Interviewer: The target is an MSMEG_0570 family protein from Gordonia, possibly a single domain of it.

Target sequence: MPEMTVQVRWPDGLFRQYYSPSLVLHDHLAPGSYRVDDFRLRATTALEEASARVRAKYGFACTSAAASAEAIVSDAARHPDSAEVEVVSMYPPLPAHTVSTPVVASLHPGSTSGEKDS

Starting binder, a 92-residue minibinder: RRRLRHMSLAELRRIAARMLGPARRRLRRILRRAPEGEAYRVLEREMVREFSRRLGRPITVDELYELMADDDDYDDDDDDLAFFFHILFGAP

Modelled complex:
Amino acid sequence: MPEMTVQVRWPDGLFRQYYSPSLVLHDHLAPGSYRVDDFRLRATTALEEASARVRAKYGFACTSAAASAEAIVSDAARHPDSAEVEVVSMYPPLPAHTVSTPVVASLHPGSTSGEKDS
Amino acid sequence: RRRLRHMSLAELRRIAARMLGPARRRLRRILRRAPEGEAYRVLEREMVREFSRRLGRPITVDELYELMADDDDYDDDDDDLAFFFHILFGAP
């Protein structure tokens, strides 16, 4: 029912947006960096699950989920499996307790975890 | 359960603006081409035709709304059109 979108930056800087017919992507992905092969597997697995739910309810697969999976496979094939792809955002986000905010106070301005100063 | 005839063009345009890919393009084309106040008839016809093709049998407009109303996960009527357009028209 709730649809979602995921915004991704590929290793060459290409920015792509993909559609899912359900929130199931949150079970497999979060904003952050992934190997290309890991992202592809997680994303296509999630889209297969989302499409299976549509099929169980309506009798046929979600064409947008299939199109998103095909686009992800095609985009991933342009890059080495070990290259880095970034999930920039996922909309809508999960409720607040599932974002990485409550436990780490990563919200302080200018204090970005994971960035190393020289 | 809100039928499409009760949705304004402005509401339909807002829905289209947050959609993606071929589903968005098809909805936007329908909204551009249909006379004001009649976009819902085109939307119903397009959805009935594609649901019928996918199910392998003809359905009626009433059955279309029964299918759309059986969404037990979330009560957001504004998103039903986007969701079903993506289901039906999300591939080229």

Where do they meet?

Designer: The binder's fifth helix lies against the target's helical Val54 and Tyr58 and the stretch from Phe60 to Ser64. Binder loops reach the target's N-terminus, Lys57 and the strand around Tyr19. Every structure here is computed, and every verdict on binding is a prediction from a modelled interface score, not a measurement.

Interviewer: What does Leu67Phe + Ile87Val do?

Designer: It is inferior to the start by the score, with no reliable pose. Leu67, in helix 4, only grazes the target's Tyr58, but Ile87, in helix 5, packs against the target's Val54, Tyr58, Phe60 and Cys62. Valine may underfill that hydrophobic patch, though either edit could be responsible.

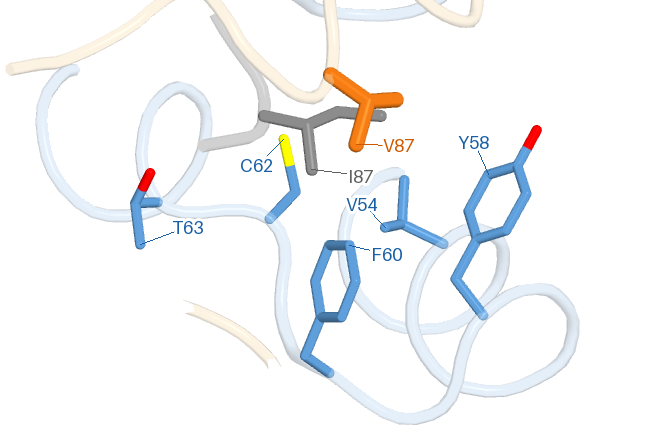
Ile87Val, with the old side chain gray, the new one orange, and target residues including Val54, Tyr58 and Phe60 blue. In every panel, a dashed line is a polar contact in that particular model; some don't hold up in repeat predictions, and the text doesn't count them.

Interviewer: And Ile87Phe + Gly90Pro?

Designer: Predicted affinity is far lower, and the model cannot place the binder confidently. Gly90, in the final loop, makes a backbone hydrogen bond to the target's Thr63. Proline restricts the backbone and lacks an amide hydrogen, so it could mask whatever phenylalanine offers.

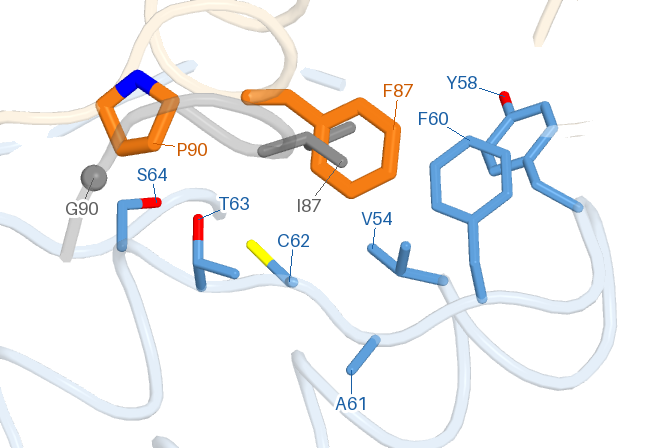
Ile87Phe + Gly90Pro beside the target's Tyr58, Phe60 and Thr63.

Interviewer: What about Phe51Val + Asp71Gln + Tyr74Met + Gly90Ser?

Designer: It is far less likely to bind, by the model, and has no dependable pose. Phe51, in helix 3, packs on the target's Phe60. Loop residues Asp71 and Tyr74 touch the target's Met1, and Asp71 pairs with its Lys57. Losing aromatic rings, a salt bridge or glycine's flexibility could each matter.

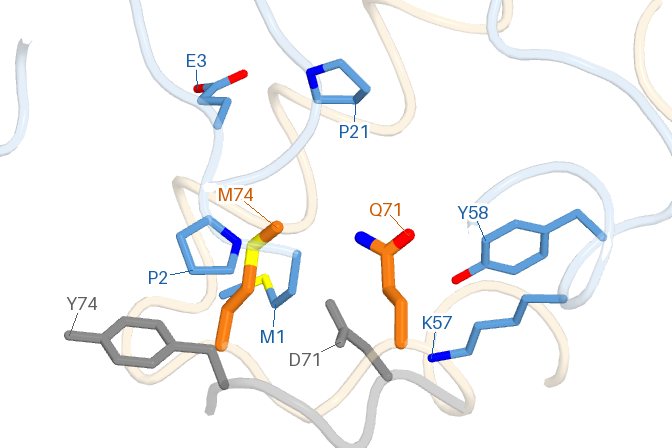
Asp71Gln + Tyr74Met, laid onto the earlier pose, near the target's Met1, Pro2 and Lys57.

Interviewer: How does Arg54Tyr + Gly90Leu fare?

Designer: It is far inferior by the score, so the start remains the best design so far. No clear pose emerges. Arg54, in helix 3, rests on the target's Phe60. Every variant replacing Gly90 has fared poorly, suggesting that loop needs glycine, although other edits always accompany the change.

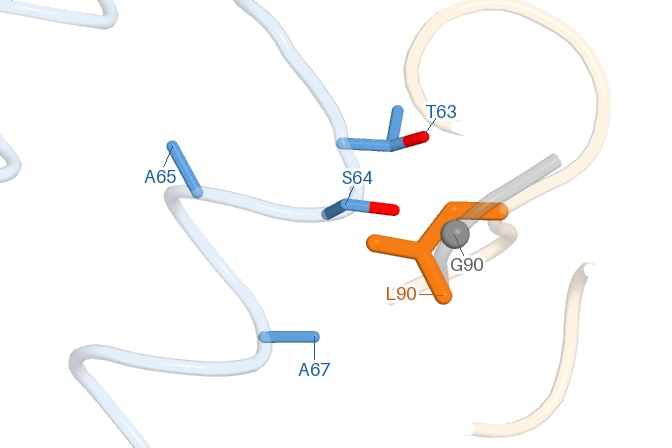
Gly90Leu, laid onto the earlier pose, near the target's Thr63 and Ser64.

Interviewer: And Leu20Ile + Glu66Asp?

Designer: Predicted affinity is higher, and both edits carry forward. In its loop, Leu20 touches the target's Thr5, Gln17 and Tyr19; isoleucine trades Thr5 for Tyr18, so its branched shape may suit that strand. Position 66, in helix 4, has no steady contact either way, and the binder's His86 stops packing on the target's Ser64. Neither edit can take sole credit.

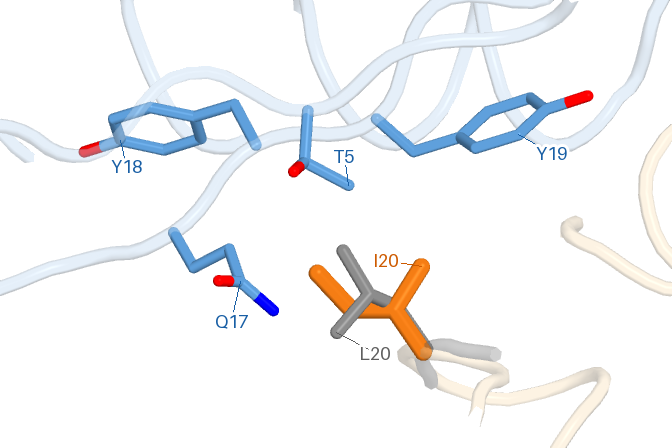
Leu20Ile beside the target's Thr5, Gln17, Tyr18 and Tyr19.

Interviewer: What happens with Ala39Leu + Val61Ala + Ala82Ser + Ile87Phe?

Designer: This variant is far superior by the score and becomes the best design so far. In helix 5, Ala82 only brushes the target's Glu3, whereas serine's hydroxyl hydrogen-bonds to it. Phe87 keeps isoleucine's contacts and backbone bonds to the target's Thr63, adding its Tyr58 and Ala61. The binder's His86 also packs on the target's Ser64 again. Positions 39 and 61, in binder helices 3 and 4, make no lasting contact. A fuller hydrophobic patch and the new hydrogen bond plausibly explain the gain, which also casts suspicion on proline in the earlier Ile87Phe + Gly90Pro.

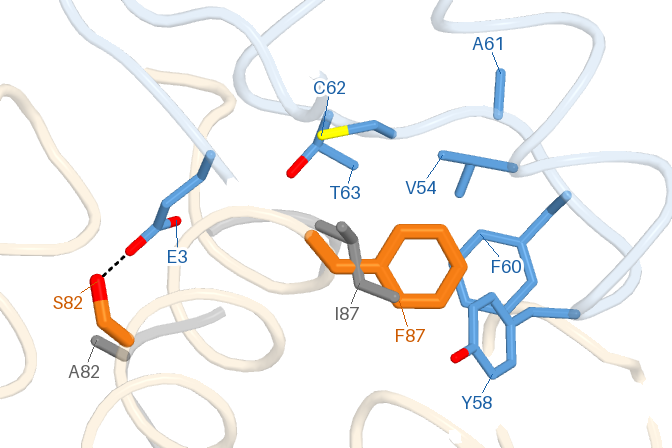
Ile87Phe + Ala82Ser with the target's Glu3, Val54, Tyr58 and Phe60.

Interviewer: What about Ile20Leu + Phe51Tyr + Asp71Val + Ser82His?

Designer: By the model, it is much less likely to bind, and its placement is uncertain. Leucine at 20 was tolerated before. Likelier causes are valine removing the salt bridge to the target's Lys57, histidine crowding its Glu3, or tyrosine bringing a hydroxyl near its Tyr58 and Phe60.

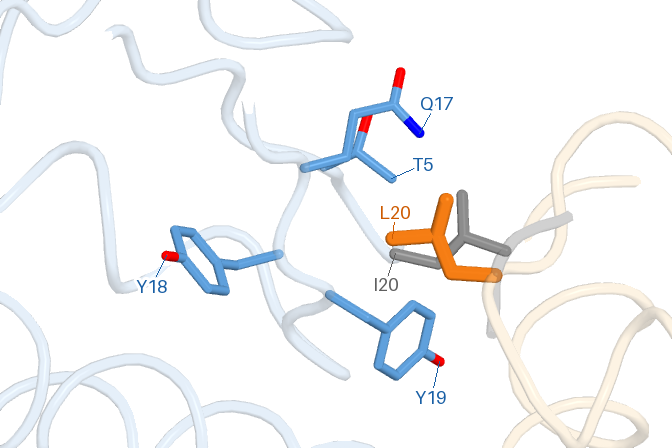
Ile20Leu, laid onto the earlier pose, beside the target's Gln17, Tyr18 and Tyr19.

Interviewer: And Leu55Val + Tyr74Arg + Phe83Pro + Leu88Phe?

Designer: Predicted affinity is much lower, without a trustworthy pose. Leu55 in helix 3 and Leu88 in helix 5 both touch the target's Phe60, while Tyr74 now only skims its Met1. Phe83 covers the target's Met1, Pro21, Val54 and Tyr58; proline removes that ring and probably distorts helix 5.

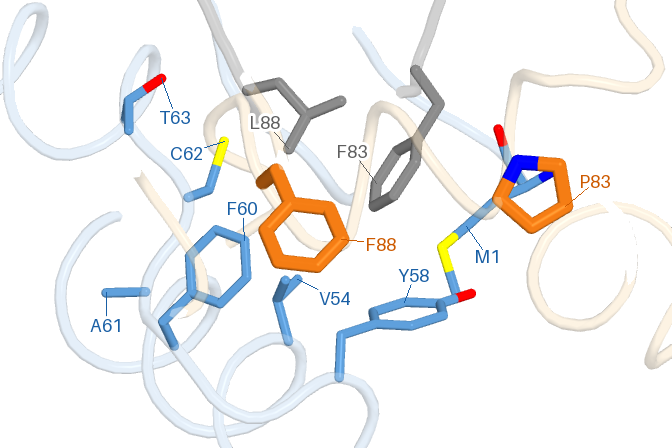
Phe83Pro + Leu88Phe, laid onto the earlier pose, near the target's Val54, Tyr58 and Phe60.

Interviewer: How about Phe51Asp + Phe83Leu?

Designer: By the score it is far inferior, and no convincing complex forms. Both phenylalanines pack against the target's Tyr58. Aspartate brings charge to a hydrophobic contact, and leucine offers less surface than a ring, so either could hurt.

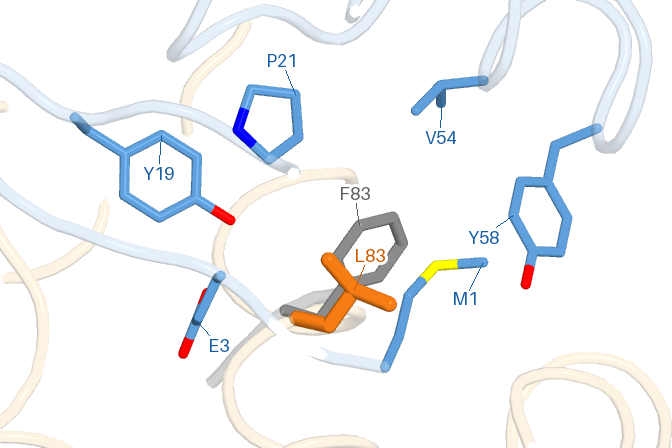
Phe83Leu, laid onto the earlier pose, near the target's Pro21, Val54 and Tyr58.

Interviewer: What does Leu55Thr + Ser82Tyr give?

Designer: A variant far less likely to bind, by the model, with an unresolved pose. Threonine is shorter and more polar than the leucine lying on the target's Gly59 and Phe60. Tyrosine has a hydroxyl, but probably holds it too far out to replace serine's bond to the target's Glu3.

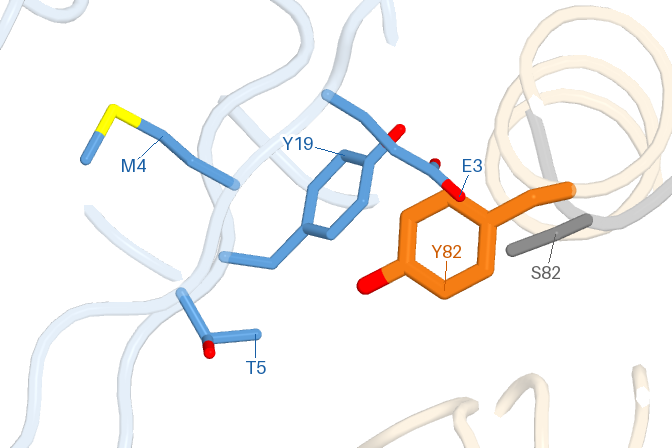
Ser82Tyr, laid onto the earlier pose, near the target's Glu3 and Tyr19.

Interviewer: And Ile20Ala + Asp71Pro?

Designer: Its predicted affinity is far lower, and its docking unreliable. Alanine likely covers little of the target's strand from Gln17 to Tyr19. Proline cannot form aspartate's salt bridge to the target's Lys57, and may also disturb the hydrogen bond to its Met1 backbone.

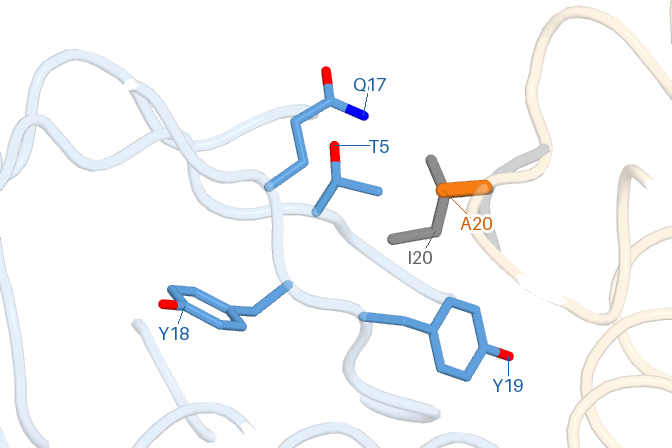
Ile20Ala, laid onto the earlier pose, beside the target's Gln17, Tyr18 and Tyr19.

Interviewer: What about Ile20Pro + Ser82Ala + Phe87Ile + Pro92Gln?

Designer: It is far inferior by the score, lacking a settled pose. The reversions give up the hydrogen bond to the target's Glu3 and the broader packing at 87. Earlier designs docked with both those residues, so proline at 20 may add damage. Pro92, the binder's last residue, has no steady contact.

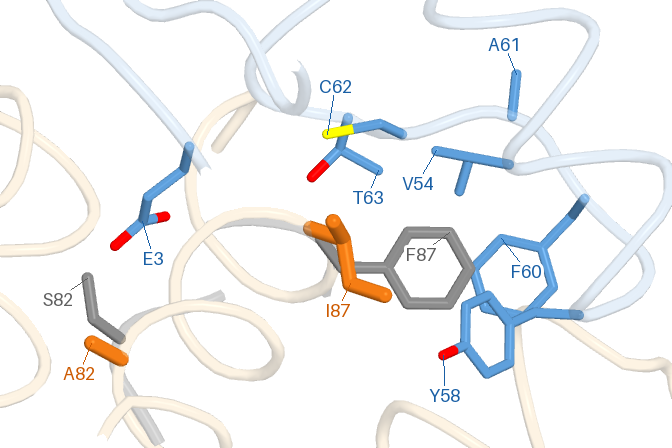
Phe87Ile + Ser82Ala, laid onto the earlier pose, near the target's Glu3, Tyr58 and Phe60.

Interviewer: How does Arg18Lys + Leu55Ile + His86Asn + Phe87Met do?

Designer: The model makes it far less likely to bind and gives no firm pose. Arg18, in helix 1, has no regular target contact. His86, in helix 5, hydrogen-bonds to the target's Glu3 and packs on its Tyr19 and Ser64; asparagine may be too small for both jobs. Methionine at 87 and isoleucine at 55 also reshape the packing around the target's Phe60.

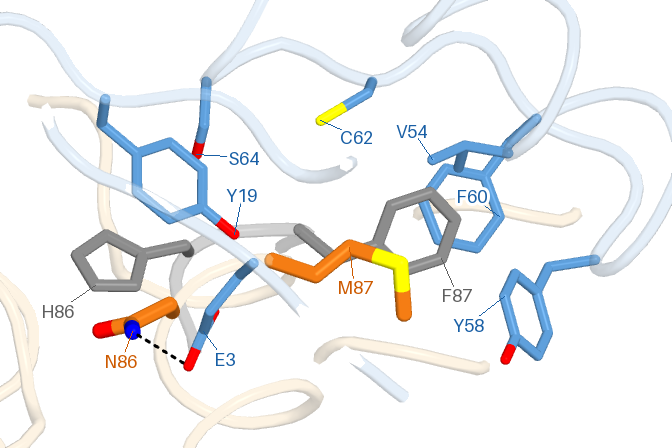
Phe87Met + His86Asn with the target's Glu3, Tyr19, Tyr58 and Phe60.

Interviewer: And Arg54Met + Phe83Tyr + His86Ile + Leu88Gln?

Designer: Predicted affinity is again much lower, with the pose in doubt. Isoleucine's side chain cannot hydrogen-bond to the target's Glu3. Tyrosine and glutamine add polar groups to hydrophobic contacts, and methionine changes another neighbour of the target's Phe60. Their effects cannot be separated.

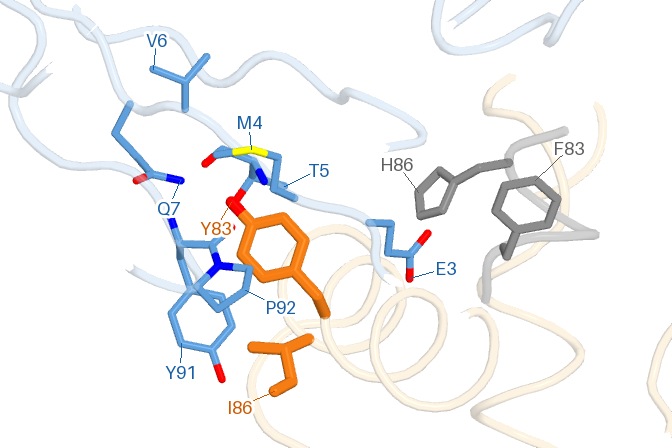
Phe83Tyr + His86Ile, laid onto the earlier pose, with the target's Glu3, Met4 and Thr5.

Interviewer: What about Asp80Arg + Pro92Gln?

Designer: It is superior by the score and becomes the best design so far. Asp80, in helix 5, just grazes the target's Met1, and neither new residue makes a steady contact, so the contacts do not explain the gain. Arginine might ease repulsion within the binder's aspartate-rich stretch, but that is conjecture.

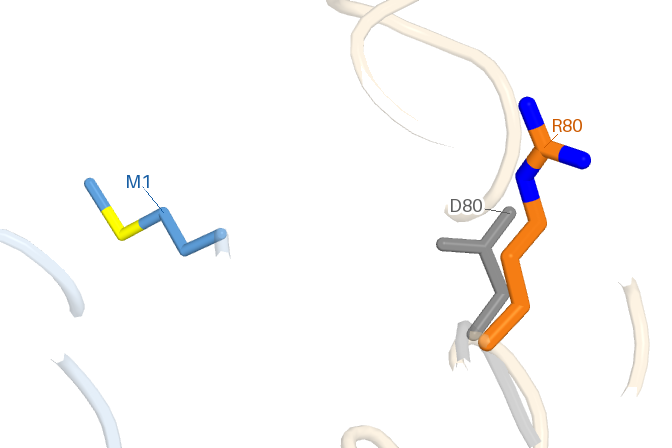
Asp80Arg near the target's Met1.

Interviewer: And Ser82Phe + His86Phe + Phe87Pro + Leu88Phe?

Designer: It is far less likely to bind, by the model, which finds no credible pose. Both side chains that hydrogen-bond to the target's Glu3 become nonpolar, and Leu88 grows bulkier beside its Phe60. Proline removes the ring at 87 and may disrupt the backbone bonds to the target's Thr63.

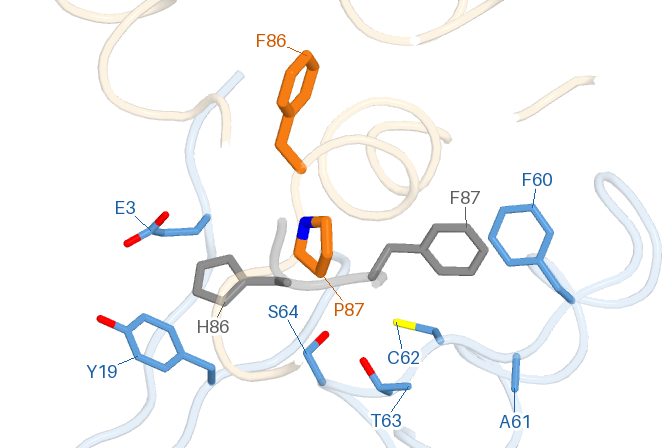
Phe87Pro + His86Phe with the target's Glu3, Tyr19, Phe60 and Thr63.

Interviewer: What does Ser82Asp + His86Asn do?

Designer: Predicted affinity is far lower, with no secure pose, so neither edit stays. Aspartate puts a negative charge where serine bonds to the target's Glu3, probably repelling it, while asparagine lacks the ring that rests on the target's Tyr19.

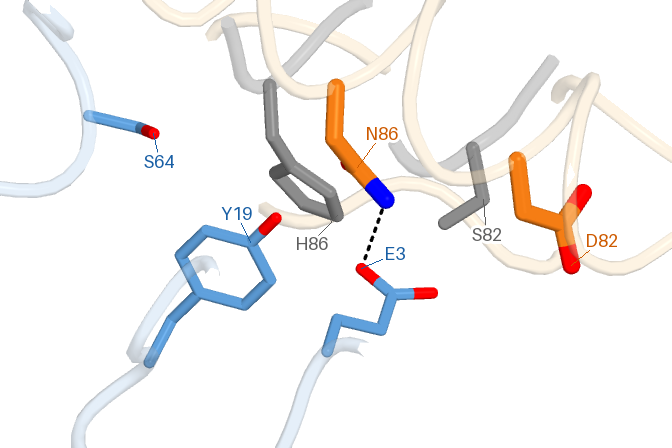
His86Asn + Ser82Asp with the target's Glu3, Tyr19 and Ser64.

Interviewer: Which design comes out best overall?

Designer: The one carrying Leu20Ile + Ala39Leu + Val61Ala + Glu66Asp + Asp80Arg + Ala82Ser + Ile87Phe + Pro92Gln. It is far superior to the start by the score, with a confidently predicted interface.

Final sequence: RRRLRHMSLAELRRIAARMIGPARRRLRRILRRAPEGELYRVLEREMVREFSRRLGRPITADELYDLMADDDDYDDDDDRLSFFFHFLFGAQ

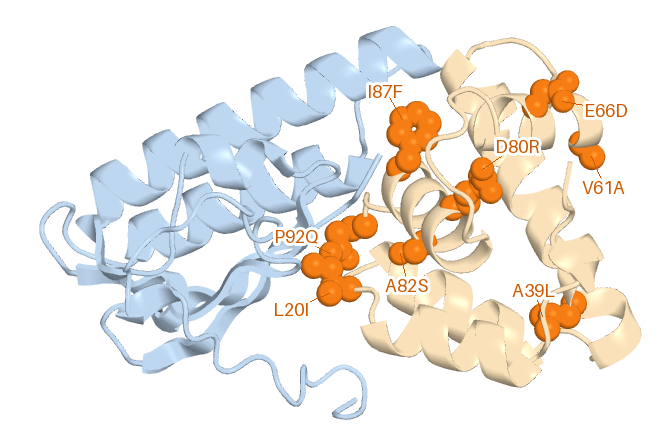
The final complex, with the target pale blue, the binder pale orange and side chains differing from the start as orange spheres.

Interviewer: So what does this target want from a binder?

Designer: Edits always came in groups, so individual preferences are inferences. The predictions favor hydrophobic cover for the target's Val54, Tyr58 and Phe60, supplied by the binder's Phe83 and Phe87 with Phe51, Leu55, Phe84 and Leu88 around them. They favor a small hydrogen-bond donor at binder position 82 and histidine at 86 facing the target's Glu3, aspartate at 71 for its Lys57, and isoleucine at 20 against its strand. The binder's backbone from 86 to 90 should stay able to bond with the target's Thr63 and Ser64, keeping glycine at 90. They disfavor prolines at these contacts, smaller or more polar residues on the hydrophobic patch, and bulk or negative charge at 82.